The binder covered a largely helical surface of the target, a COP9 signalosome complex subunit 3-like protein from Bilateria, possibly a single domain of it.

Target sequence: AITTPAMAVSHIMLESYKKYILVSLILLGKVQQLPKYTSQIVGRFIKPLSNAYHELAQVYATNKPSELRNLVNKHSEMFNRDNNMGLVKQCLSSLYKKNIQRLTKVRRLLLGFWHHCSSEG

Starting minibinder, 77 residues: MSEEERLAFLREILKFLNRIFKYMDSSSSEDQKKAAYFVLQLFILLPMASNARTEEELEEAREYFRRIKERFERFAS

The two are predicted to dock like this:
């Protein structure tokens, strides 16, 4: 039988892993795989993790902000119930920022523009 | 409490998690099991920091983080 303390630990660990996914996407742009022994311990607590969080990480990796926005809208009620919509919106913002930075780098390499014009200030 | 301050703290937690992950890649199985305990403690910090509603709650999370870091440094030294 599940006791109140055991249910509290499971809830805390599940919430923690949801936060881990979101914060990792915002700040690192990816979700690192947990080490073997950590994964073994955490795995039983994260079994009920919603597919929405798995999909969020997967779609984020595609670097397509419109697809990520559509996913966020699709699951918005669940993210709100989890009190995570703020972090989820920051994931979307971080992907948009990442794409702008990537395009700026490519443009600079192709045109040589920054080497010539940046020296004038 | 500012959102920028909260994100900076969350970033420091993730940086320390990555240090532990790297330690575990080169450690014995026994040390990996012990280090996994520190990873679980750091996981609890994520909702503590994200959900903190007062400066006092955020400071509690910062103190907890400081103590985890000190314990890990002694363990890994």
């Amino acid at each position: 039988a599940i006791t109140t303390p055991a249910m509290a630990v499971s809830h805390i660990m599940l919430e923690s892993y949801k936060k881990y996914i979101l914060v990792s996407l915002i700040l690192l742009g990816k979700v690192q795989q947990l080490p073997k022994y950590t994964s073994q311990i955490v795995g039983r607590f994260i079994k009920p993790l919603s597919n929405a969080y798995h999909e969020l990480a997967q779609v984020y990796a595609t670097n397509k902000p419109s697809e990520l926005r559509n996913l966020v809208n699709k699951h918005s009620e669940m993210f709100n119930r989890d009190n995570n919509m703020g972090l989820v919106k920051q994931c979307l913002s971080s992907l948009y920022k990442k794409n702008i930075q990537r395009l700026t780098k490519v443009r600079r390499l192709l045109l040589g523009f920054w080497h010539h014009c940046s020296s004038e200030g | 409490m500012s959102e920028e301050e909260r994100l900076a703290f969350l970033r420091e937690i993730l940086k320390f998690l990555n240090r532990i992950f790297k330690y575990m890649d080169s450690s014995s199985s026994e040390d990996q099991k012990k280090a996994a305990y520190f990873v679980l403690q750091l996981f609890i910090l994520l909702p503590m920091a994200s959900n903190a509603r007062t400066e006092e709650e955020l400071e509690e999370a910062r103190e907890y983080f400081r103590r985890i870091k000190e314990r890990f440094e002694r363990f890994a030294s």

On the target, one helix presented polar Glu15, Ser16 and Lys19, then a greasier stretch of Tyr20, Val23, Leu27 and Leu28. A loop from Gln32 to Pro35 led on to Tyr37 and Thr38. The binder laid two helices across this surface. All structures and outcomes here were computed, not measured, with each mutation's effect inferred from a prediction of the interface. Mutations are always in the binder, and the template is the best design so far.

The first trial combined Leu14Lys, Phe21Tyr, Leu46Phe and Pro47Arg. Leu14 had rested on target Tyr20, Val23, Leu27 and Leu28, Phe21 on target Gln32 and Pro35, Leu46 on target Lys19 and Tyr20, and Pro47 on target Glu15 and Ser16. The result was a large predicted loss, with no reliable pose. Burying lysine in a hydrophobic patch may have been costly, though no mutation was isolated.

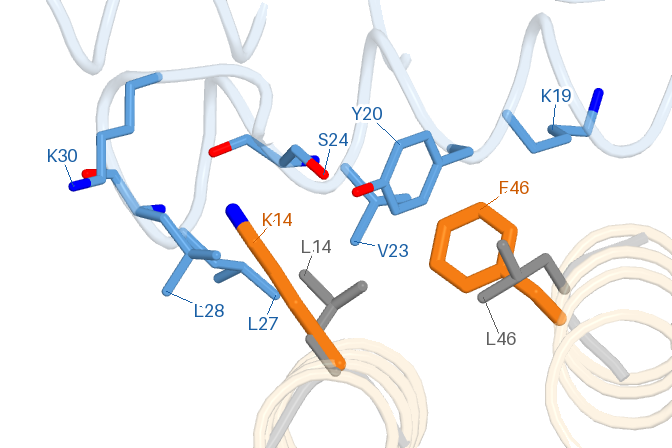
Leu14Lys and Leu46Phe, overlaid on the earlier pose near target Lys19, Tyr20, Val23 and Leu27, with old side chains gray, new ones orange and target residues blue. Only one of the repeated predictions is pictured each time, with dashes for its possible hydrogen bonds; the discussion ignores those that don't recur across predictions.

Trial 2, Ala36Gly, removed a second-helix methyl group that touched target Tyr37 and Thr38. Computed binding went down. Glycine made no lasting contact, and binder Ser29 and Leu40 lost target Tyr37 and Ile41 respectively. In this template, the methyl apparently helped seat the helix.

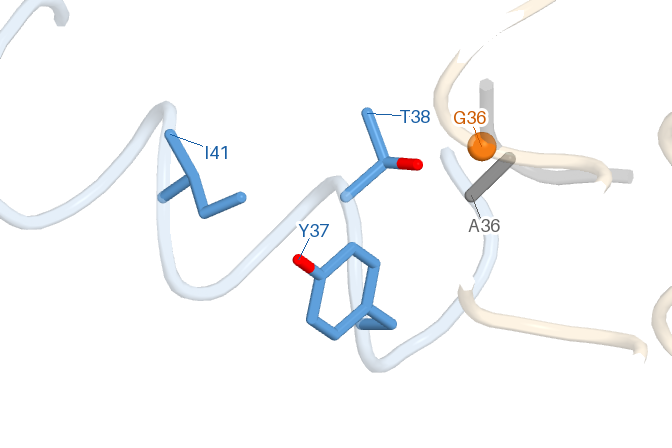
Ala36Gly beside target Tyr37, Thr38 and Ile41.

Next came Phe21Pro, Tyr37Met, Ile44Tyr and Ser50Ala. Phe21 had lain against the target loop, binder Tyr37 had no consistent partner, Ile44 grazed target Ile12 and Ser16, and Ser50 met target Lys19. The modelled interface deteriorated sharply, and the binder could not be placed with confidence. A helix-breaking proline in the first helix was the obvious suspect, but not a proven one.

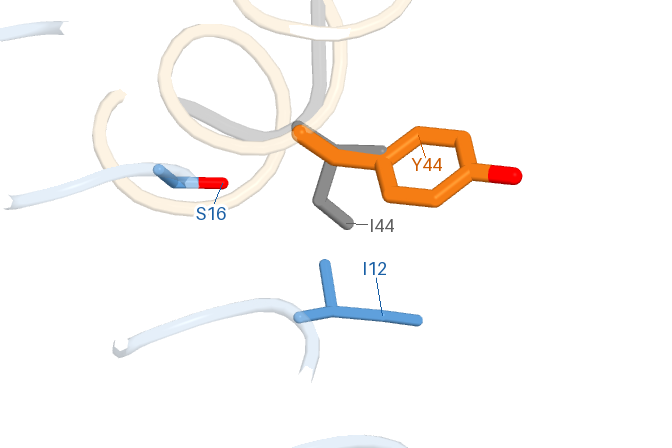
Ile44Tyr near target Ile12 and Ser16.

In trial 4, Pro47Leu replaced the ring that sat on target Glu15 and Ser16. This gave a predicted loss. The pose shifted, bringing leucine against target Ser16, Tyr17, Tyr20 and Leu34. Hydrogen bonds from binder Glu3 to target Gln90 and from the Phe43 backbone to target Ser16 disappeared, as did Leu46's contact with target Lys19. The rearrangement seemed to cost more than the new packing returned.

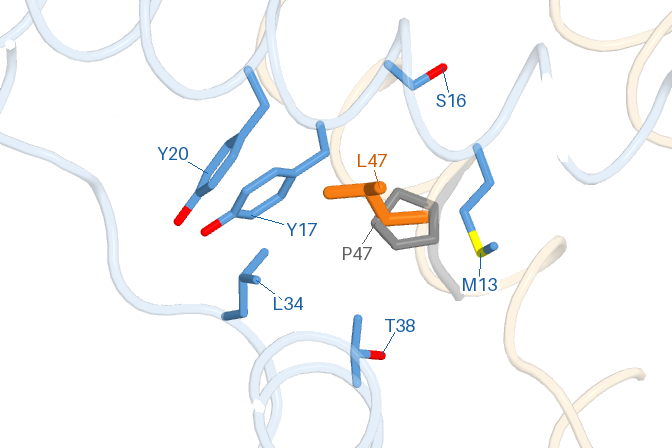
Pro47Leu with target Ser16, Tyr17, Tyr20 and Leu34, the old binder overlaid on the new pose.

Trial 5, Leu40Gly, took away a second-helix side chain that leaned on target Ile41. Computed binding went up, and this became the template. Glycine only brushed target Met13, but binder Leu7 reached target Leu27 and Phe21 reached target Leu34, while some contacts with target Tyr37 and Thr38 were lost. Removing bulk may have let the first helix settle more closely.

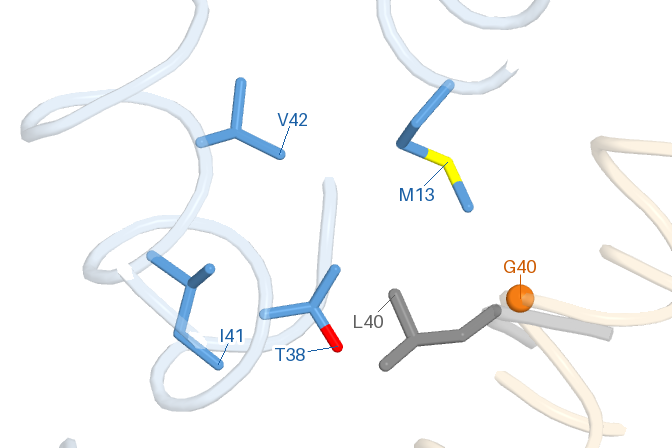
Leu40Gly near target Met13, Thr38 and Ile41.

Trial 6 made the single mutation Phe21Ile, where the ring now covered target Leu34 and Pro35. A large predicted loss followed, leaving no dependable pose. The shorter, beta-branched isoleucine probably could not replace a broad aromatic face against the loop.

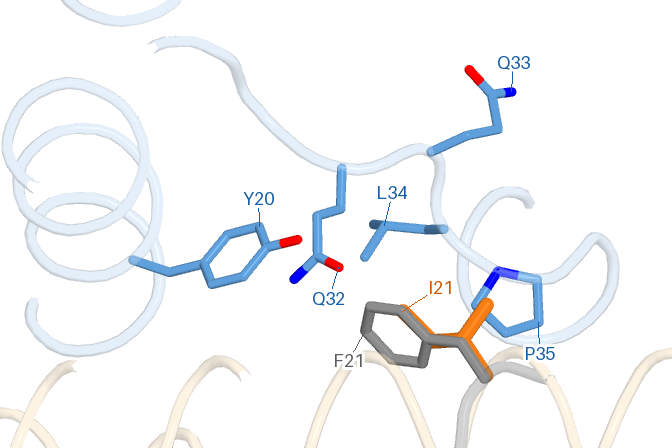
Phe21Ile, overlaid on the earlier pose beside target Gln32, Leu34 and Pro35.

Asn18His, in trial 7, changed a first-helix residue touching target Gln32. The modelled interface improved, and the mutation was kept. Histidine retained that partner, and binder Phe43 picked up target Tyr17. A polar ring may suit packing against glutamine, but the contacts did not really explain the gain.

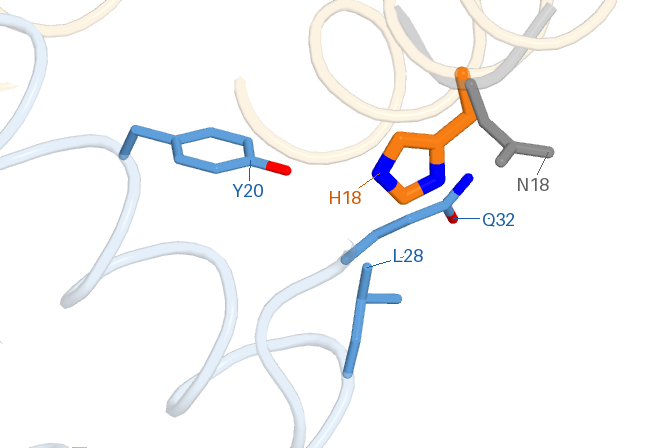
Asn18His near target Tyr20, Leu28 and Gln32.

Trial 8 brought together Leu7Arg, Leu14Ile, Ala36Val and Phe43Gln. Leu7 had touched target Leu27, Leu14 the patch around target Val23, and Ala36 target Tyr37, while Phe43 nestled among target Met13, Ser16, Tyr17, Tyr20 and Leu34. Computed binding fell steeply. In a shifted pose, Arg7 hydrogen-bonded to the backbone of target Ile26 and Leu27, Ile14 lacked target Leu28, and Val36 moved to target Val9, Ile12 and Met13. Gln43 left the aromatic neighbours and hydrogen-bonded to target Lys19. The new polar bonds apparently could not repay the lost hydrophobic packing, although the blame could not be divided.

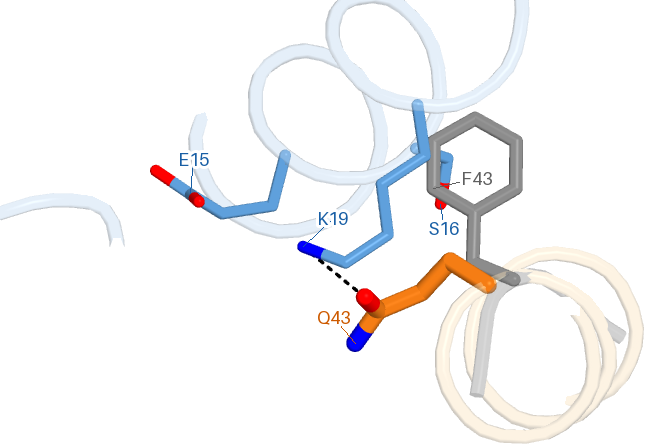
Phe43Gln with target Glu15, Ser16 and Lys19, the old binder overlaid on the new pose.

Trial 9 returned to Ala36Gly, with the alanine now touching only target Tyr37. Computed binding was essentially unchanged, and the template stayed. Glycine skimmed target Thr38, which binder Val39 now also contacted. Perhaps the methyl mattered less because Leu40Gly had already loosened this end of the interface.

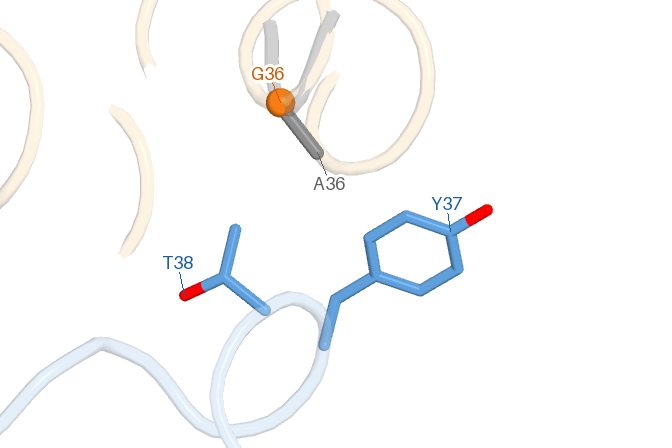
Ala36Gly beside target Tyr37 and Thr38.

In trial 10 the mutations were Leu7Trp, Leu14Phe, Pro47Glu and Asn51Asp. The leucines had lain along the target's hydrophobic stretch, Pro47 met target Glu15, Ser16 and Lys19, and Asn51 hydrogen-bonded to target Glu15. The predicted loss was large, and no convincing pose emerged. Either crowding by the aromatic rings or repulsion between the new acids and target Glu15 could have contributed.

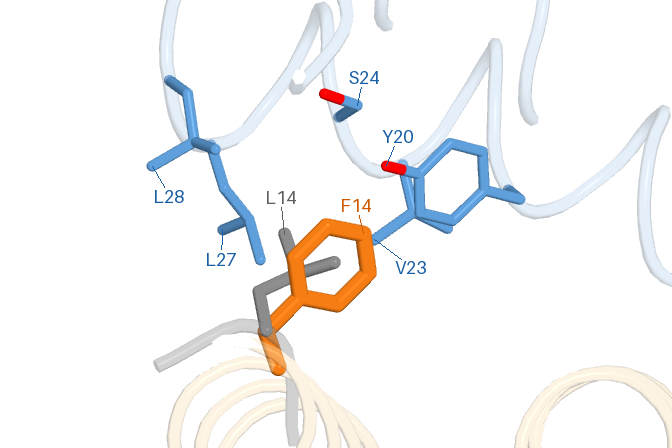
Leu14Phe facing target Tyr20, Val23, Leu27 and Leu28.

Trial 11 combined Phe21Leu, Gly40Leu, Phe43Ile and Asn51Tyr. The phenylalanines had covered the target loop and the area around target Tyr17 and Tyr20, Gly40 was just within reach of target Met13, and Asn51 bonded to target Glu15. The modelled interface deteriorated badly, with the binder's placement uncertain. Losing both rings while undoing the earlier glycine mutation offered several plausible causes.

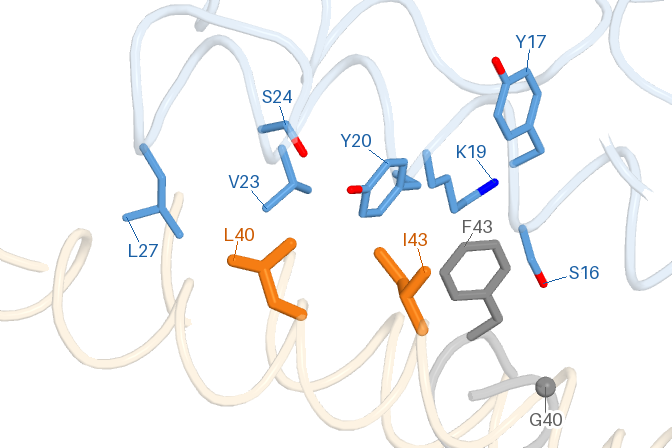
Phe43Ile and Gly40Leu, shown with target Ser16, Tyr17, Lys19 and Tyr20.

Glu3Lys, Leu10Thr, Leu14Met and Ala36Arg made up trial 12. Glu3 had only grazed target Gln90, Leu10 and Leu14 shared target Val23, and Ala36 touched target Tyr37. Computed binding dropped a long way, without a trustworthy pose. Weaker packing on the hydrophobic stretch, or a long arginine in alanine's space, might have been responsible.

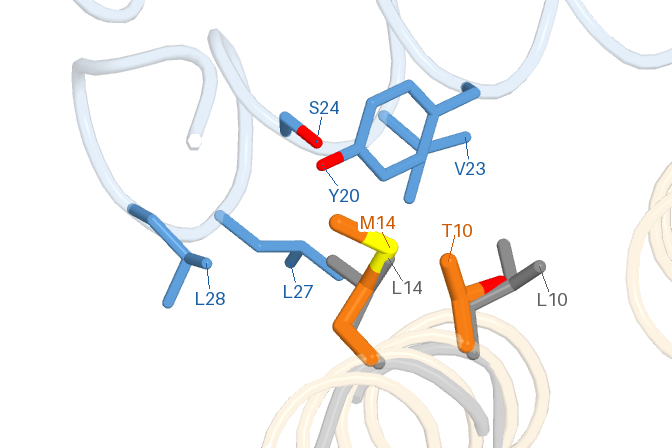
Leu14Met and Leu10Thr, overlaid on the earlier pose near target Tyr20, Val23, Leu27 and Leu28.

Trial 13 revisited Pro47Leu, the proline now resting on target Glu15, Ser16 and Lys19. The prediction showed no real change, so the template stood. Leucine kept the same partners, although binder Phe43 lost packing on target Ser16, Leu46 lost target Lys19, and Asn51 lost its hydrogen bond. Unlike the starting design, this template seemed able to accommodate leucine in place.

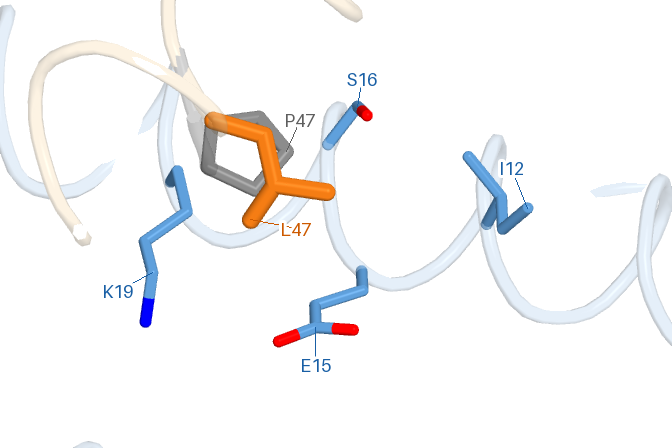
Pro47Leu beside target Glu15, Ser16 and Lys19.

Trial 14 joined Pro47Leu to Tyr37Gln, Ile44Tyr and Leu46Ile, all in the second helix. Pro47 had the same partners as before, binder Tyr37 had no regular contact, Ile44 touched target Ile12, and Leu46 lay on target Lys19 and Tyr20. This was a predicted gain, and all four mutations entered the template. Ile46 additionally reached target Val23, Tyr44 and Leu47 kept their predecessors' partners, and Gln37 remained unengaged. The hydrogen bonds to target Ser16 and Glu15 were lost. Better packing may have outweighed them, but no single mutation could be credited.

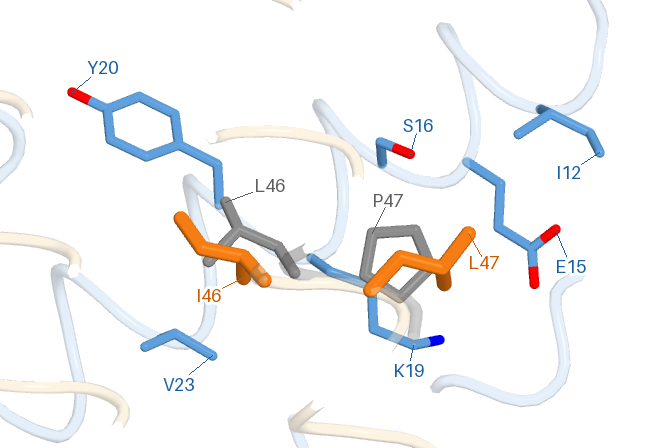
Pro47Leu and Leu46Ile against target Glu15, Ser16, Lys19, Tyr20 and Val23.

Trial 15 introduced Phe21Ile, Met24Lys, Gln32Gly and Ile46Arg. Phe21 and Met24 had shared target Pro35, binder Gln32 touched target Tyr37, and Ile46 spanned target Lys19, Tyr20 and Val23. The modelled interface deteriorated greatly, and no pose was well supported. Phe21Ile had done as much alone in an earlier template, and arginine beside target Lys19 may have added repulsion.

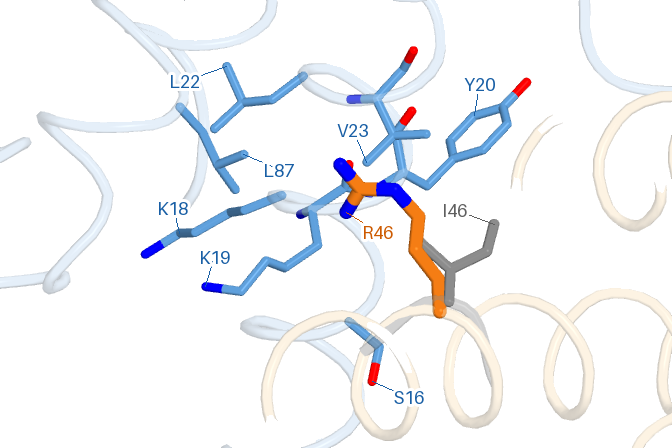
Ile46Arg, overlaid on the earlier pose near target Lys19, Tyr20 and Val23.

In trial 16, Ala36Leu enlarged the residue next to target Tyr37. Computed binding went down, and the mutation was dropped. Leucine contacted target Thr38 instead, suggesting that it was too bulky for alanine's seat against the tyrosine.

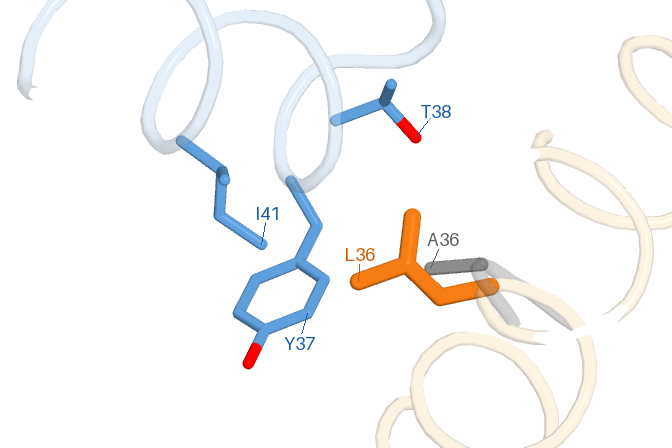
Ala36Leu near target Tyr37, Thr38 and Ile41.

The best design was therefore that of trial 14, carrying Asn18His, Tyr37Gln, Leu40Gly, Ile44Tyr, Leu46Ile and Pro47Leu. Its interface was predicted with confidence and represented a large computed gain over the start.

Final sequence: MSEEERLAFLREILKFLHRIFKYMDSSSSEDQKKAAQFVGQLFYLILMASNARTEEELEEAREYFRRIKERFERFAS

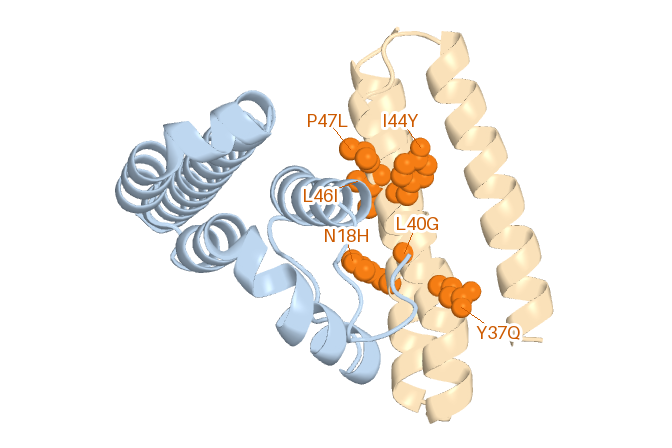
The final complex, with the target pale blue, the binder pale orange and side chains that differ from the start as orange spheres.

For this target, the predictions favored close hydrophobic packing over particular hydrogen bonds. Binder Leu7, Leu10, Leu14 and Leu17 covered the stretch from target Tyr20 to Leu28, Phe43 lay against target Met13, Tyr17 and Tyr20, and Ile46 and Leu47 packed around target Lys19. Most of these preferences rested on contacts and combined mutations. Single mutations gave firmer support for phenylalanine at binder position 21 against the target loop, histidine at 18 beside target Gln32, glycine rather than leucine at 40, and a small residue at 36, with alanine the safest. The predictions argued against replacing the Phe21 ring with isoleucine or adding bulk at 36 and, less directly, against putting charged or polar side chains at 14, 43 or 46.